Side-chain replacements in a minibinder against O43061

The binder covered a largely helical surface of the target, the protein with UniProt accession O43061. On this surface, tryptophan and phenylalanine rings lay among glutamines and charged side chains, next to a short stretch of loop. The 81-residue minibinder met it with its first two helices.

Target sequence: YNHSPEIQRSVYTLTGLAPSSKMAFVTMLTVRAANGENEVENTQQDWYYNSTRLLVHRLVKFKPTKSKYPVVVLAMKGIDQWKLDQLQEDGAIVKVVDPLYAHEVVDDVNDIALLDSRWSMMFTKLRVFEMYEYDRICFLDSDILPIKKMDKVFDVHQLSYSKDSVLFPPTLFYKPRRSIFWRRFTEEFAAYGLTRDDLYPYVFAAVSDPGMWHETPPPFKDYFNAGLFVFKPLKAHYKRLMALARFPKLYDNANMMEQSLLNFAYNSAGAFPWESLDWTFNGLWARKNDLPYLKAVHGKHWQPEGSLGYDEDTSKLWWDAFQEMQTYHDQQRNADLY

Starting binder sequence: STEEVRKLISEASLMLYLAAWLIRQGDFERALRWLQHALDLIREALELARQLGDEDLIQSAEQLIREAEDLLRKAEELKRS

This is the structural model for those sequences.
């Protein structure tokens, strides 16, 4: 099951990828968020850097999960050069990007006060939509750990929408009070002059985010997790995302940030419905019973057990993977000494 | 360079976290191995920090030596019991 009945009503699948298509896994390395500050690093405890290294290792070096596609790390400006050099030695393509601050994205400074201050740079993930050199990207949060081959995540559809809907935002997601912001968005976006051929066909696929659950498989929910998604970078879609991002009241909810924006932009009732990926690509709130099926687990499992609902089995899985990576690098260090 | 010293300190600290986790799991043999690797890196970092005359890096390396020695003592005591 990849689509709700409402999605099927609005969308056609098109032919698959051309044989020469360029694909990549992309992750982002940022500073640890603390009230939106760039923390000057205690390098001994930078778990975002270490989890990024583990993700790269799992996709580049560790044979049971190794990919045939390149892995790109988008590193926020200000990350120490030695960390960038190490990620390149690990086998990643490293690209430095400027942050996107909320005050640069949002029109009304009062709407920034509605956003949690911890997320002032969370729009920086949108830089991934500018990587037009690739035909498909699978974005992964750095706290995702591959435990099986991931390459089939790219087996997703090109999608087209049958209605003439260039200016059609997802209206079913709204309440009446948002009509002012929707009108302003539609008027300004119309001035961009984008055509149907600029916007279609498109690719956007993600895993349903059912929240906390214990069933295997988890129930479908028409709301996706932004920690893993597959898309085709298109200039028109980037322009649309940036235009929508200006108006947080269009997509604002208790879980503000890029996930809310993306769920609004690719809402199943709108012009660009999302495609549902198999749940095993993004194991949210994973439990022991999920592990035989999962291709990846998603969470900050380096934190103490019991934190955020992590259990002993997923924590051990993460630490075993971390130890395997450290053993790999220790063996390489010893070989280089000869 | 100070960057090389910071990298060694970061790697050694990481090995201390891994060793501490292995001690909690009762895998004292692997914990002791990682502690020895960490101490090797910290000694290298300390030597370089002294050559540079960088007192902050010297103090960081000396602190990590104390932490590694404490973990070694703990692992050896628990291994005997």
């Amino acid at each position: 099951y990849n689509h709700s009945p409402e999605i099927q009503r609005s969308v056609y699948t098109l032919t698959g990828l051309a044989p020469s298509s360029k694909m990549a896994f992309v992750t982002m390395l940022t500073v640890r968020a603390a009230n939106g500050e760039n923390e000057v690093e205690n390098t001994q405890q930078d778990w975002y850097y270490n989890s990024t290294r583990l993700l790269v290792h799992r996709l580049v070096k560790f044979k049971p999960t190794k990919s045939k596609y390149p892995v790109v790390v988008l590193a926020m400006k200000g990350i120490d050069q030695w960390k960038l050099d190490q990620l390149q030695e690990d086998g990643a393509i490293v690209k430095v990007v400027d942050p996107l601050y909320a005050h640069e994205v949002v029109d009304d400074v009062n709407d920034i006060a509605l956003l949690d201050s911890r997320w002032s740079m969370m729009f920086t993930k949108l830089r991934v939509f500018e990587m037009y050199e690739y035909d498909r990207i699978c974005f992964l949060d750095s706290d995702i750990l591959p435990i099986k081959k991931m390459d089939k995540v790219f087996d997703v559809h090109q999608l087209s929408y049958s209605k003439d809907s260039v200016l059609f935002p997802p209206t079913l997601f709204y309440k009446p009070r948002r009509s002012i912001f929707w009108r302003r968005f539609t008027e300004e976006f119309a001035a961009y002059g984008l055509t149907r051929d600029d916007l279609y066909p498109y690719v956007f696929a993600a895993v349903s985010d059912p929240g906390m659950w214990h069933e295997t498989p988890p129930p479908f929910k028409d709301y996706f997790n932004a920690g893993l998604f597959v898309f085709k970078p298109l200039k028109a879609h980037y322009k649309r995302l940036m235009a929508l991002a200006r108006f947080p009241k269009l997509y604002d909810n208790a879980n503000m940030m890029e996930q809310s924006l993306l769920n609004f932009a690719y809402n199943s009732a709108g012009a660009f419905p999302w495609e549902s990926l198999d749940w095993t690509f993004n194991g949210l709130w994973a439990r022991k019973n999920d592990l035989p099926y999962l291709k990846a687990v998603h969470g900050k499992h380096w934190q103490p057990e019991g934190s955020l609902g992590y259990d002993e089995d997923t924590s051990k899985l993460w630490w075993d993977a971390f130890q395997e990576m450290q053993t790999y690098h220790d063996q390489q260090r010893n070989a280089d000494l000869y | 360079s100070t960057e090389e010293v910071r990298k060694l300190i970061s790697e050694a600290s990481l090995m201390l976290y891994l060793a501490a986790w292995l001690i909690r799991q009762g895998d004292f043999e692997r914990a002791l191995r990682w502690l020895q690797h960490a101490l090797d890196l910290i000694r290298e970092a300390l030597e370089l920090a002294r050559q540079l005359g960088d007192e902050d890096l010297i103090q960081s390396a000396e602190q990590l030596i104390r932490e590694a020695e404490d973990l070694l003592r703990k692992a050896e005591e628990l291994k005997r019991s």

Nothing was measured at the bench: the structures were computed, and each effect was judged from the predicted interface. Every mutant carried one replacement in the binder and was compared with the baseline, the best design up to that point.

The first mutant was E3N. In the starting binder, Glu3 of helix 1 rested against target Trp82 and hydrogen-bonded to its backbone. The variant was predicted to be neither a stronger nor a weaker binder. Asn3 kept the contact with Trp82 but not the hydrogen bond. Elsewhere, binder Arg6 reached Trp82 and binder Lys7 formed a salt bridge with target Glu89, while binder Trp34 lost its hydrogen bond to target Gln323. The lost bonds were probably either minor or offset by the new contacts. Glu3 was retained.

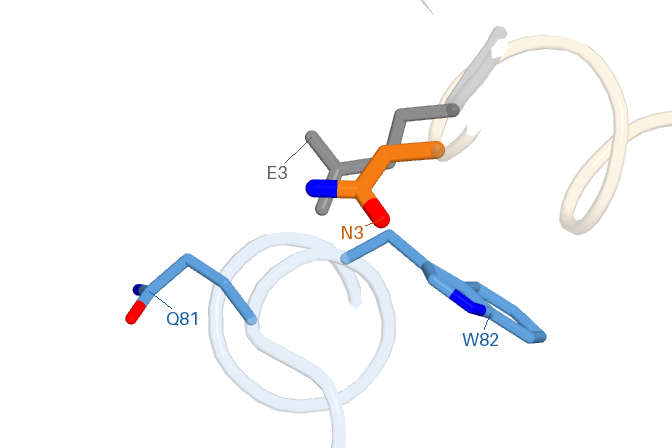
Binder replacement E3N near target Gln81 and Trp82, with the old side chain in gray, the new one in orange and the target residues in blue. Throughout, dashed lines are the polar contacts of just the one model drawn; a bond that most other predictions lack is treated as absent in the text.

M15Q changed a helix 1 methionine that had no consistent contact with the target. Given this replacement, the binder was expected to bind no differently. Gln15 only grazed target Gln326. Binder Glu11 gained a salt bridge to target Arg53 and a hydrogen bond to Gln326, and binder Lys7 paired with target Glu89. Against that, binder Glu3 lost its hydrogen bond and binder Leu22 came away from target Gln323. These shifts appeared to balance, and the baseline stood.

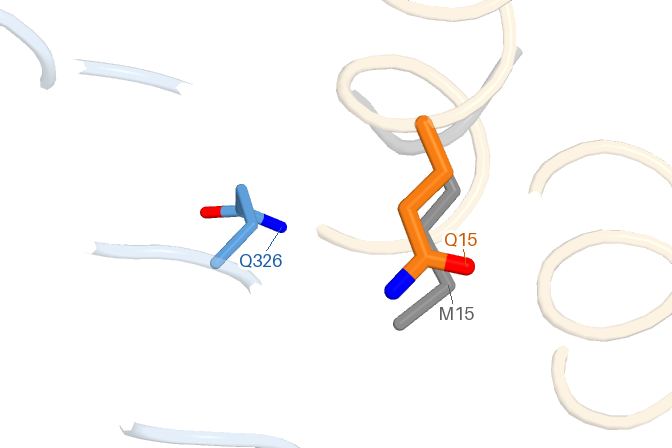
Binder replacement M15Q with target Gln326.

M15F put an aromatic ring in place of the same unengaged methionine. It was a large predicted loss for binding. The binder could no longer be placed reliably on the target, so no contacts were available to explain the result. Since flexible methionine and glutamine were both accommodated, the rigid, bulky ring may have been too much for the space. The mutant was set aside.

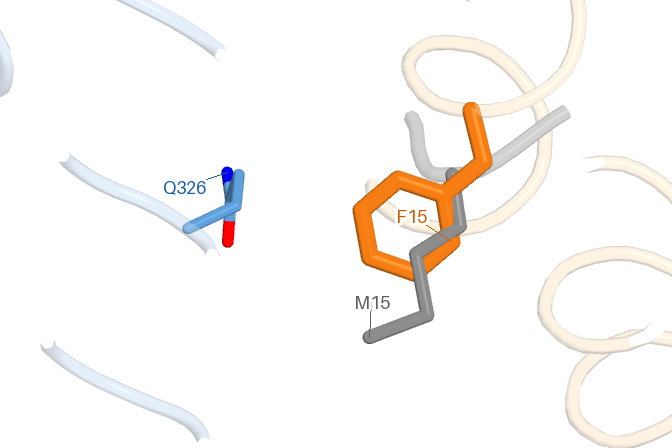
Binder replacement M15F with target Gln326.

M15L exchanged Met15, still without a steady partner on the target, for a branched aliphatic residue. Introduced into the binder, it improved predicted binding. Leu15 packed against target Gln326, and nearby binder Leu18 traded its contact with Gln326 for one with target Phe322. Binder Arg30 also gained a hydrogen bond to target Gln323. Leucine plausibly offered a compact nonpolar surface that settled more firmly than methionine or glutamine without needing the room of phenylalanine. M15L became the baseline.

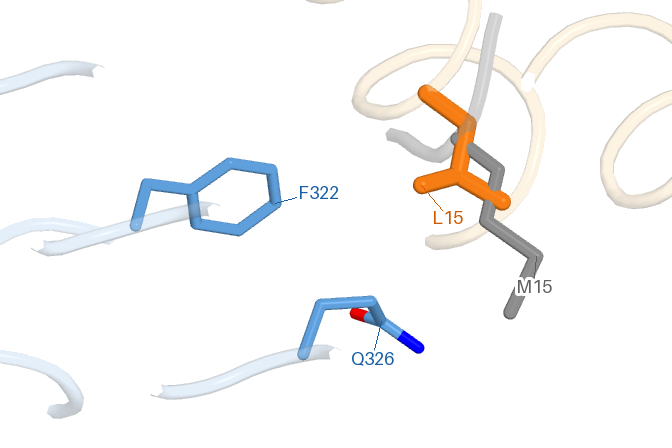
Binder replacement M15L with target Phe322 and Gln326.

K7T shortened Lys7 of helix 1, which lay against target Trp82 and hydrogen-bonded to target Gln86. Built from the new baseline, this variant was modelled as by far the weaker binder. Its position on the target was too uncertain for contacts to be read. Lysine can lay its carbon chain along a ring while its amine bonds farther away, and threonine probably lacked the reach for either role. Its branching close to the backbone also suits helices poorly. Lys7 stayed.

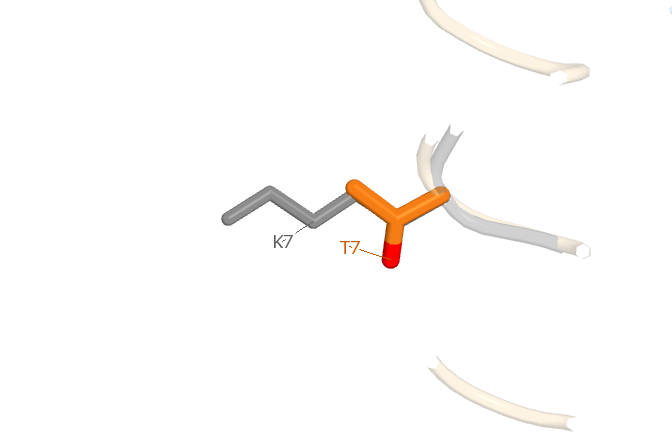
Binder replacement K7T, with the old binder laid onto the new pose and no target residue close enough to be drawn.

Q25R lay at the far end of helix 1, where Gln25 only brushed target Glu312. With this replacement, the binder was expected to bind the target better. Arg25 formed a salt bridge with Glu312 and lay against target Lys316, and binder Leu15 added a contact with target Phe322. The longer, positive side chain seemed to turn a marginal approach into a useful charge pair. The baseline now carried M15L/Q25R.

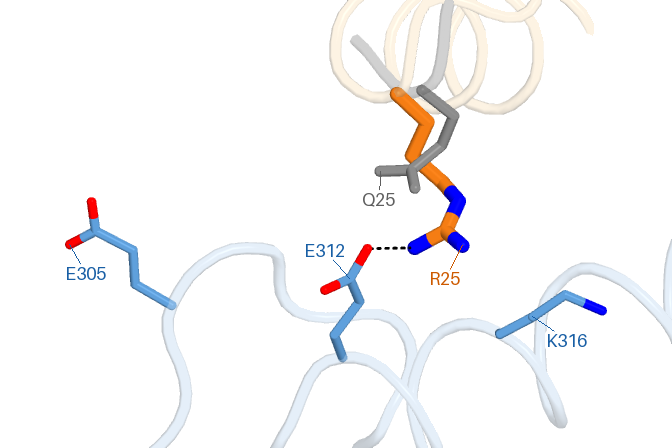
Binder replacement Q25R with target Glu305, Glu312 and Lys316.

H37K altered helix 2, where His37 hydrogen-bonded to target Asp330. The replacement was computed to be binding-neutral. Lys37 made a salt bridge with the same aspartate. A charge pair need not be worth more than the hydrogen bond it replaces, and here the cost of ordering a flexible lysine and stripping away its water may have cancelled the attraction. It was not carried forward.

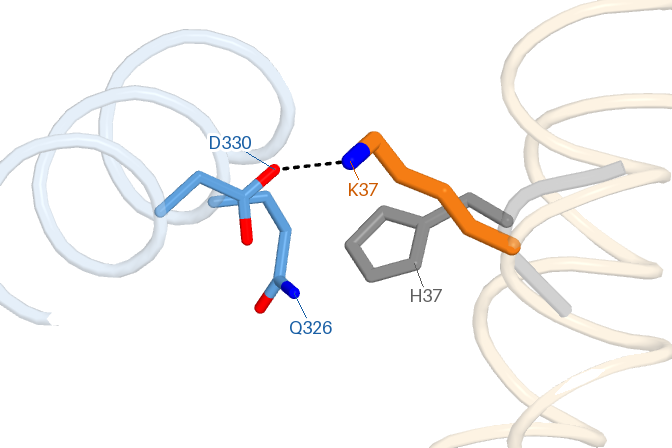
Binder replacement H37K with target Gln326 and Asp330.

L14R placed a charge in the middle of helix 1, where Leu14 nestled among target Gln45, Trp47, Asn50, Trp319 and Phe322. In this binder, it severely impaired predicted binding. No dependable arrangement of the complex emerged. A likely reason was that a site lined with aromatic rings fitted leucine closely and could not house a long side chain whose charge needs water or an acidic partner. The baseline was unchanged.

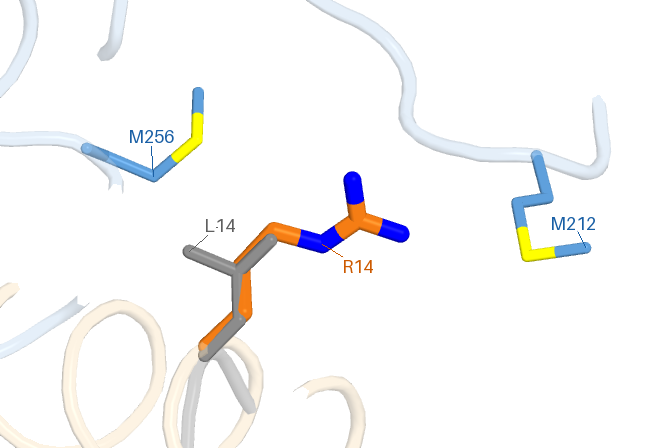
Binder replacement L14R, with the old binder laid onto the new pose and target Met212 and Met256 drawn.

L14H substituted a smaller, mostly uncharged residue than arginine for the same leucine in its aromatic surroundings. Relative to the baseline, this variant was predicted to be much the weaker binder. It too lacked a trustworthy placement on the target. Charge and length alone therefore seemed insufficient to explain the position's sensitivity. Histidine is flat and polar, and the site probably depended on both the shape and the nonpolar character of Leu14, which was kept.

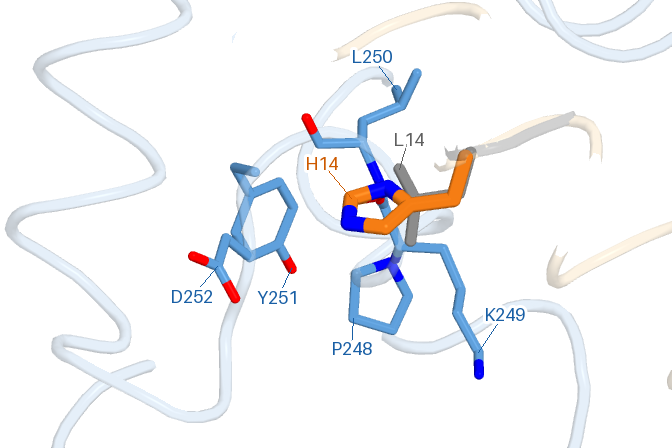
Binder replacement L14H, with the old binder laid onto the new pose and target Pro248, Lys249, Leu250, Tyr251 and Asp252 drawn.

H37R returned to the helix 2 histidine and its hydrogen bond with target Asp330. Given arginine here, the binder was predicted to bind better. Arg37 formed a salt bridge with Asp330, although it also came close to the like charge of target Arg333. Lysine had made the same pair without benefit, so positive charge was unlikely to be the whole reason. Arginine's broad guanidinium group may have met the carboxylate with better reach and hydrogen-bond geometry. The baseline became M15L/Q25R/H37R.

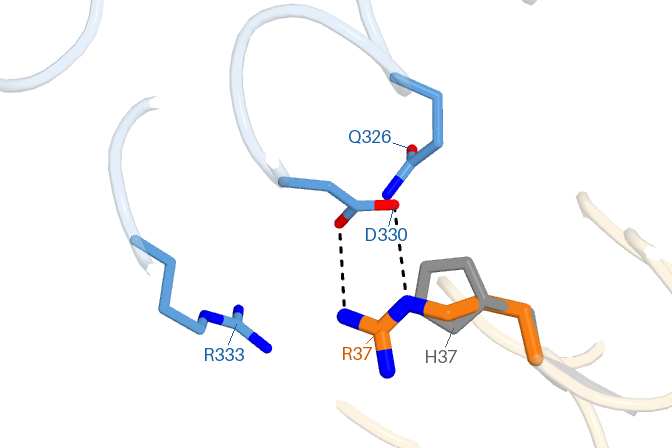
Binder replacement H37R with target Gln326, Asp330 and Arg333.

L18V trimmed Leu18 of helix 1, which sat against target Trp319, Phe322 and Gln323. It was a large computed loss for binding. The prediction gave no credible bound arrangement to inspect. Valine is also nonpolar, so the position appeared to need more than hydrophobicity: the shorter side chain probably fell short of the target's rings, and it is also less favorable in a helix. Leu18 remained.

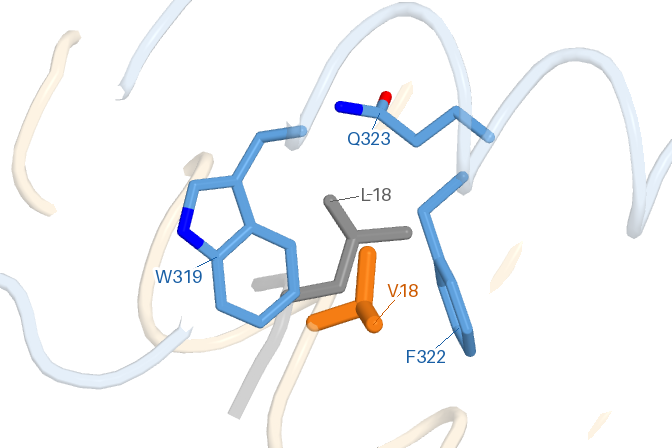
Binder replacement L18V with target Trp319, Phe322 and Gln323.

W34N removed the large ring of Trp34 in helix 2, which hydrogen-bonded to target Gln323 and leaned on target Gln326. Once introduced, it impaired modelled binding. Asn34 preserved the hydrogen bond but lost the packing, and a new salt bridge between binder Arg30 and target Asp320 did not make up the difference. This suggested that tryptophan contributed through its broad surface, beyond any hydrogen bond. The replacement was dropped.

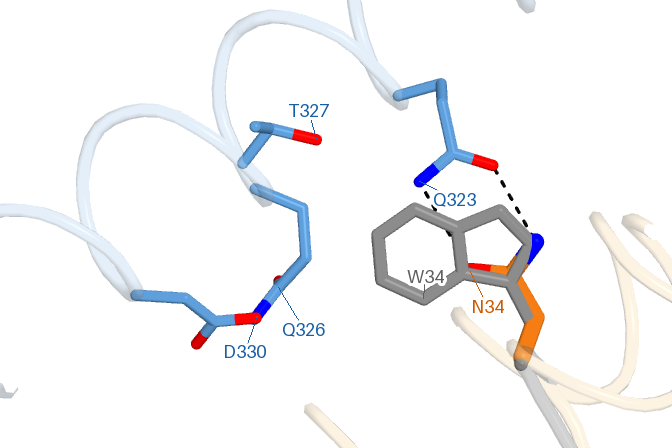
Binder replacement W34N with target Gln323, Gln326, Thr327 and Asp330.

Y17P put proline into helix 1, where Tyr17 contacted target Gln45, Trp47 and Trp319. The variant was predicted to be a weaker binder than the baseline. Pro17 still touched both tryptophans but not Gln45. Binder Ser10 lost its backbone hydrogen bond to Gln45, and binder Leu15 parted from target Phe322 and Gln326. In return, binder Ser13 bonded to the backbone of target Gln44, and binder Arg37 packed against target Asp330. Proline cannot donate a helical hydrogen bond, so the scattered changes may have reflected a disturbed helix as well as the missing aromatic ring. Tyr17 was retained.

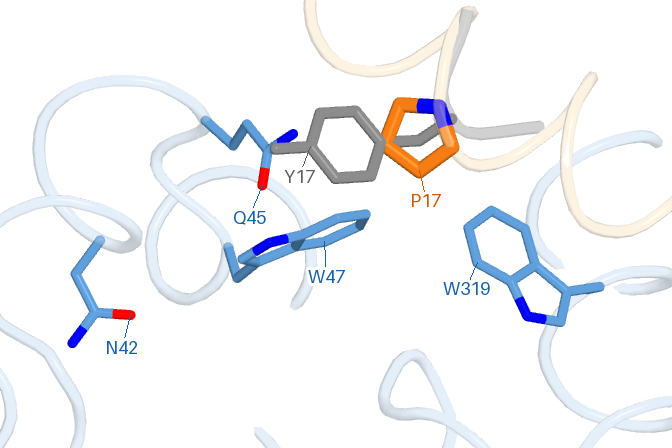
Binder replacement Y17P with target Asn42, Gln45, Trp47 and Trp319.

R30Y changed Arg30 of helix 2, which in this baseline made only glancing contact with target Gln323. With tyrosine there, the binder was expected to bind about as before. Tyr30 was just as loosely engaged with Gln323. Binder Glu3 gained packing and a hydrogen bond at target Gln81, and binder Arg25 paired with target Asp320, while binder Leu15 lost touch with target Phe322. Position 30 seemed too peripheral for this exchange to matter, and the baseline stood.

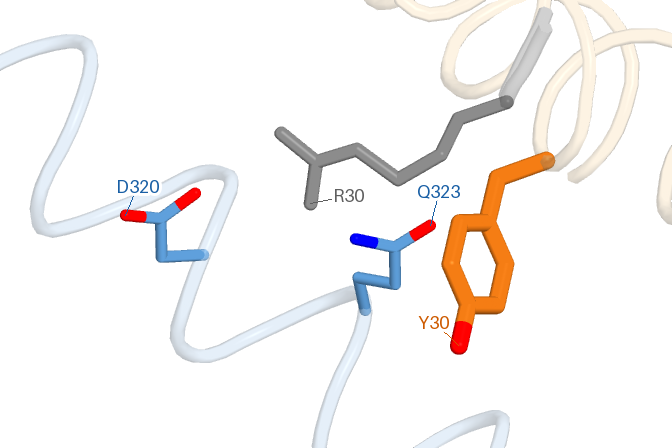
Binder replacement R30Y with target Asp320 and Gln323.

The best design overall was M15L/Q25R/H37R. It was predicted to bind far better than the starting binder, and its interface was modelled with confidence.

Final binder sequence: STEEVRKLISEASLLLYLAAWLIRRGDFERALRWLQRALDLIREALELARQLGDEDLIQSAEQLIREAEDLLRKAEELKRS

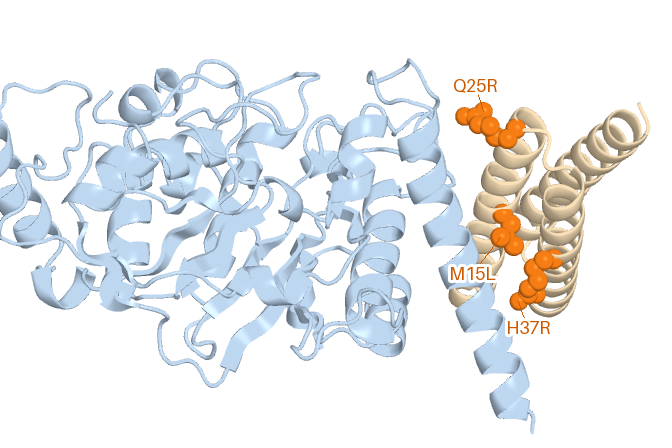
The whole final complex, with the target in pale blue, the binder in pale orange and the side chains of M15L/Q25R/H37R as orange spheres.

Taken together, the predictions favored a binder whose first helix fitted closely against the target's aromatic rings. Binder Leu14 and Leu18 formed the center, between them covering target Trp47, Trp319 and Phe322, with binder Tyr17 alongside and a compact leucine at position 15. Binder Trp21 also lay on Trp319 but was never varied. Binder Lys7 supplied a long side chain spanning target Trp82 and Gln86, and binder Trp34 a broad ring over target Gln326. At the edges, the predictions favored arginines at binder positions 25 and 37, facing target Glu312 and Asp330, whereas lysine at 37 brought no gain. Binder positions 3 and 30 tolerated the one replacement tried at each. The predictions argued against polar or charged residues at binder position 14, phenylalanine at 15, shortened side chains at 7, 18 and 34, and proline at 17 within the main binding helix.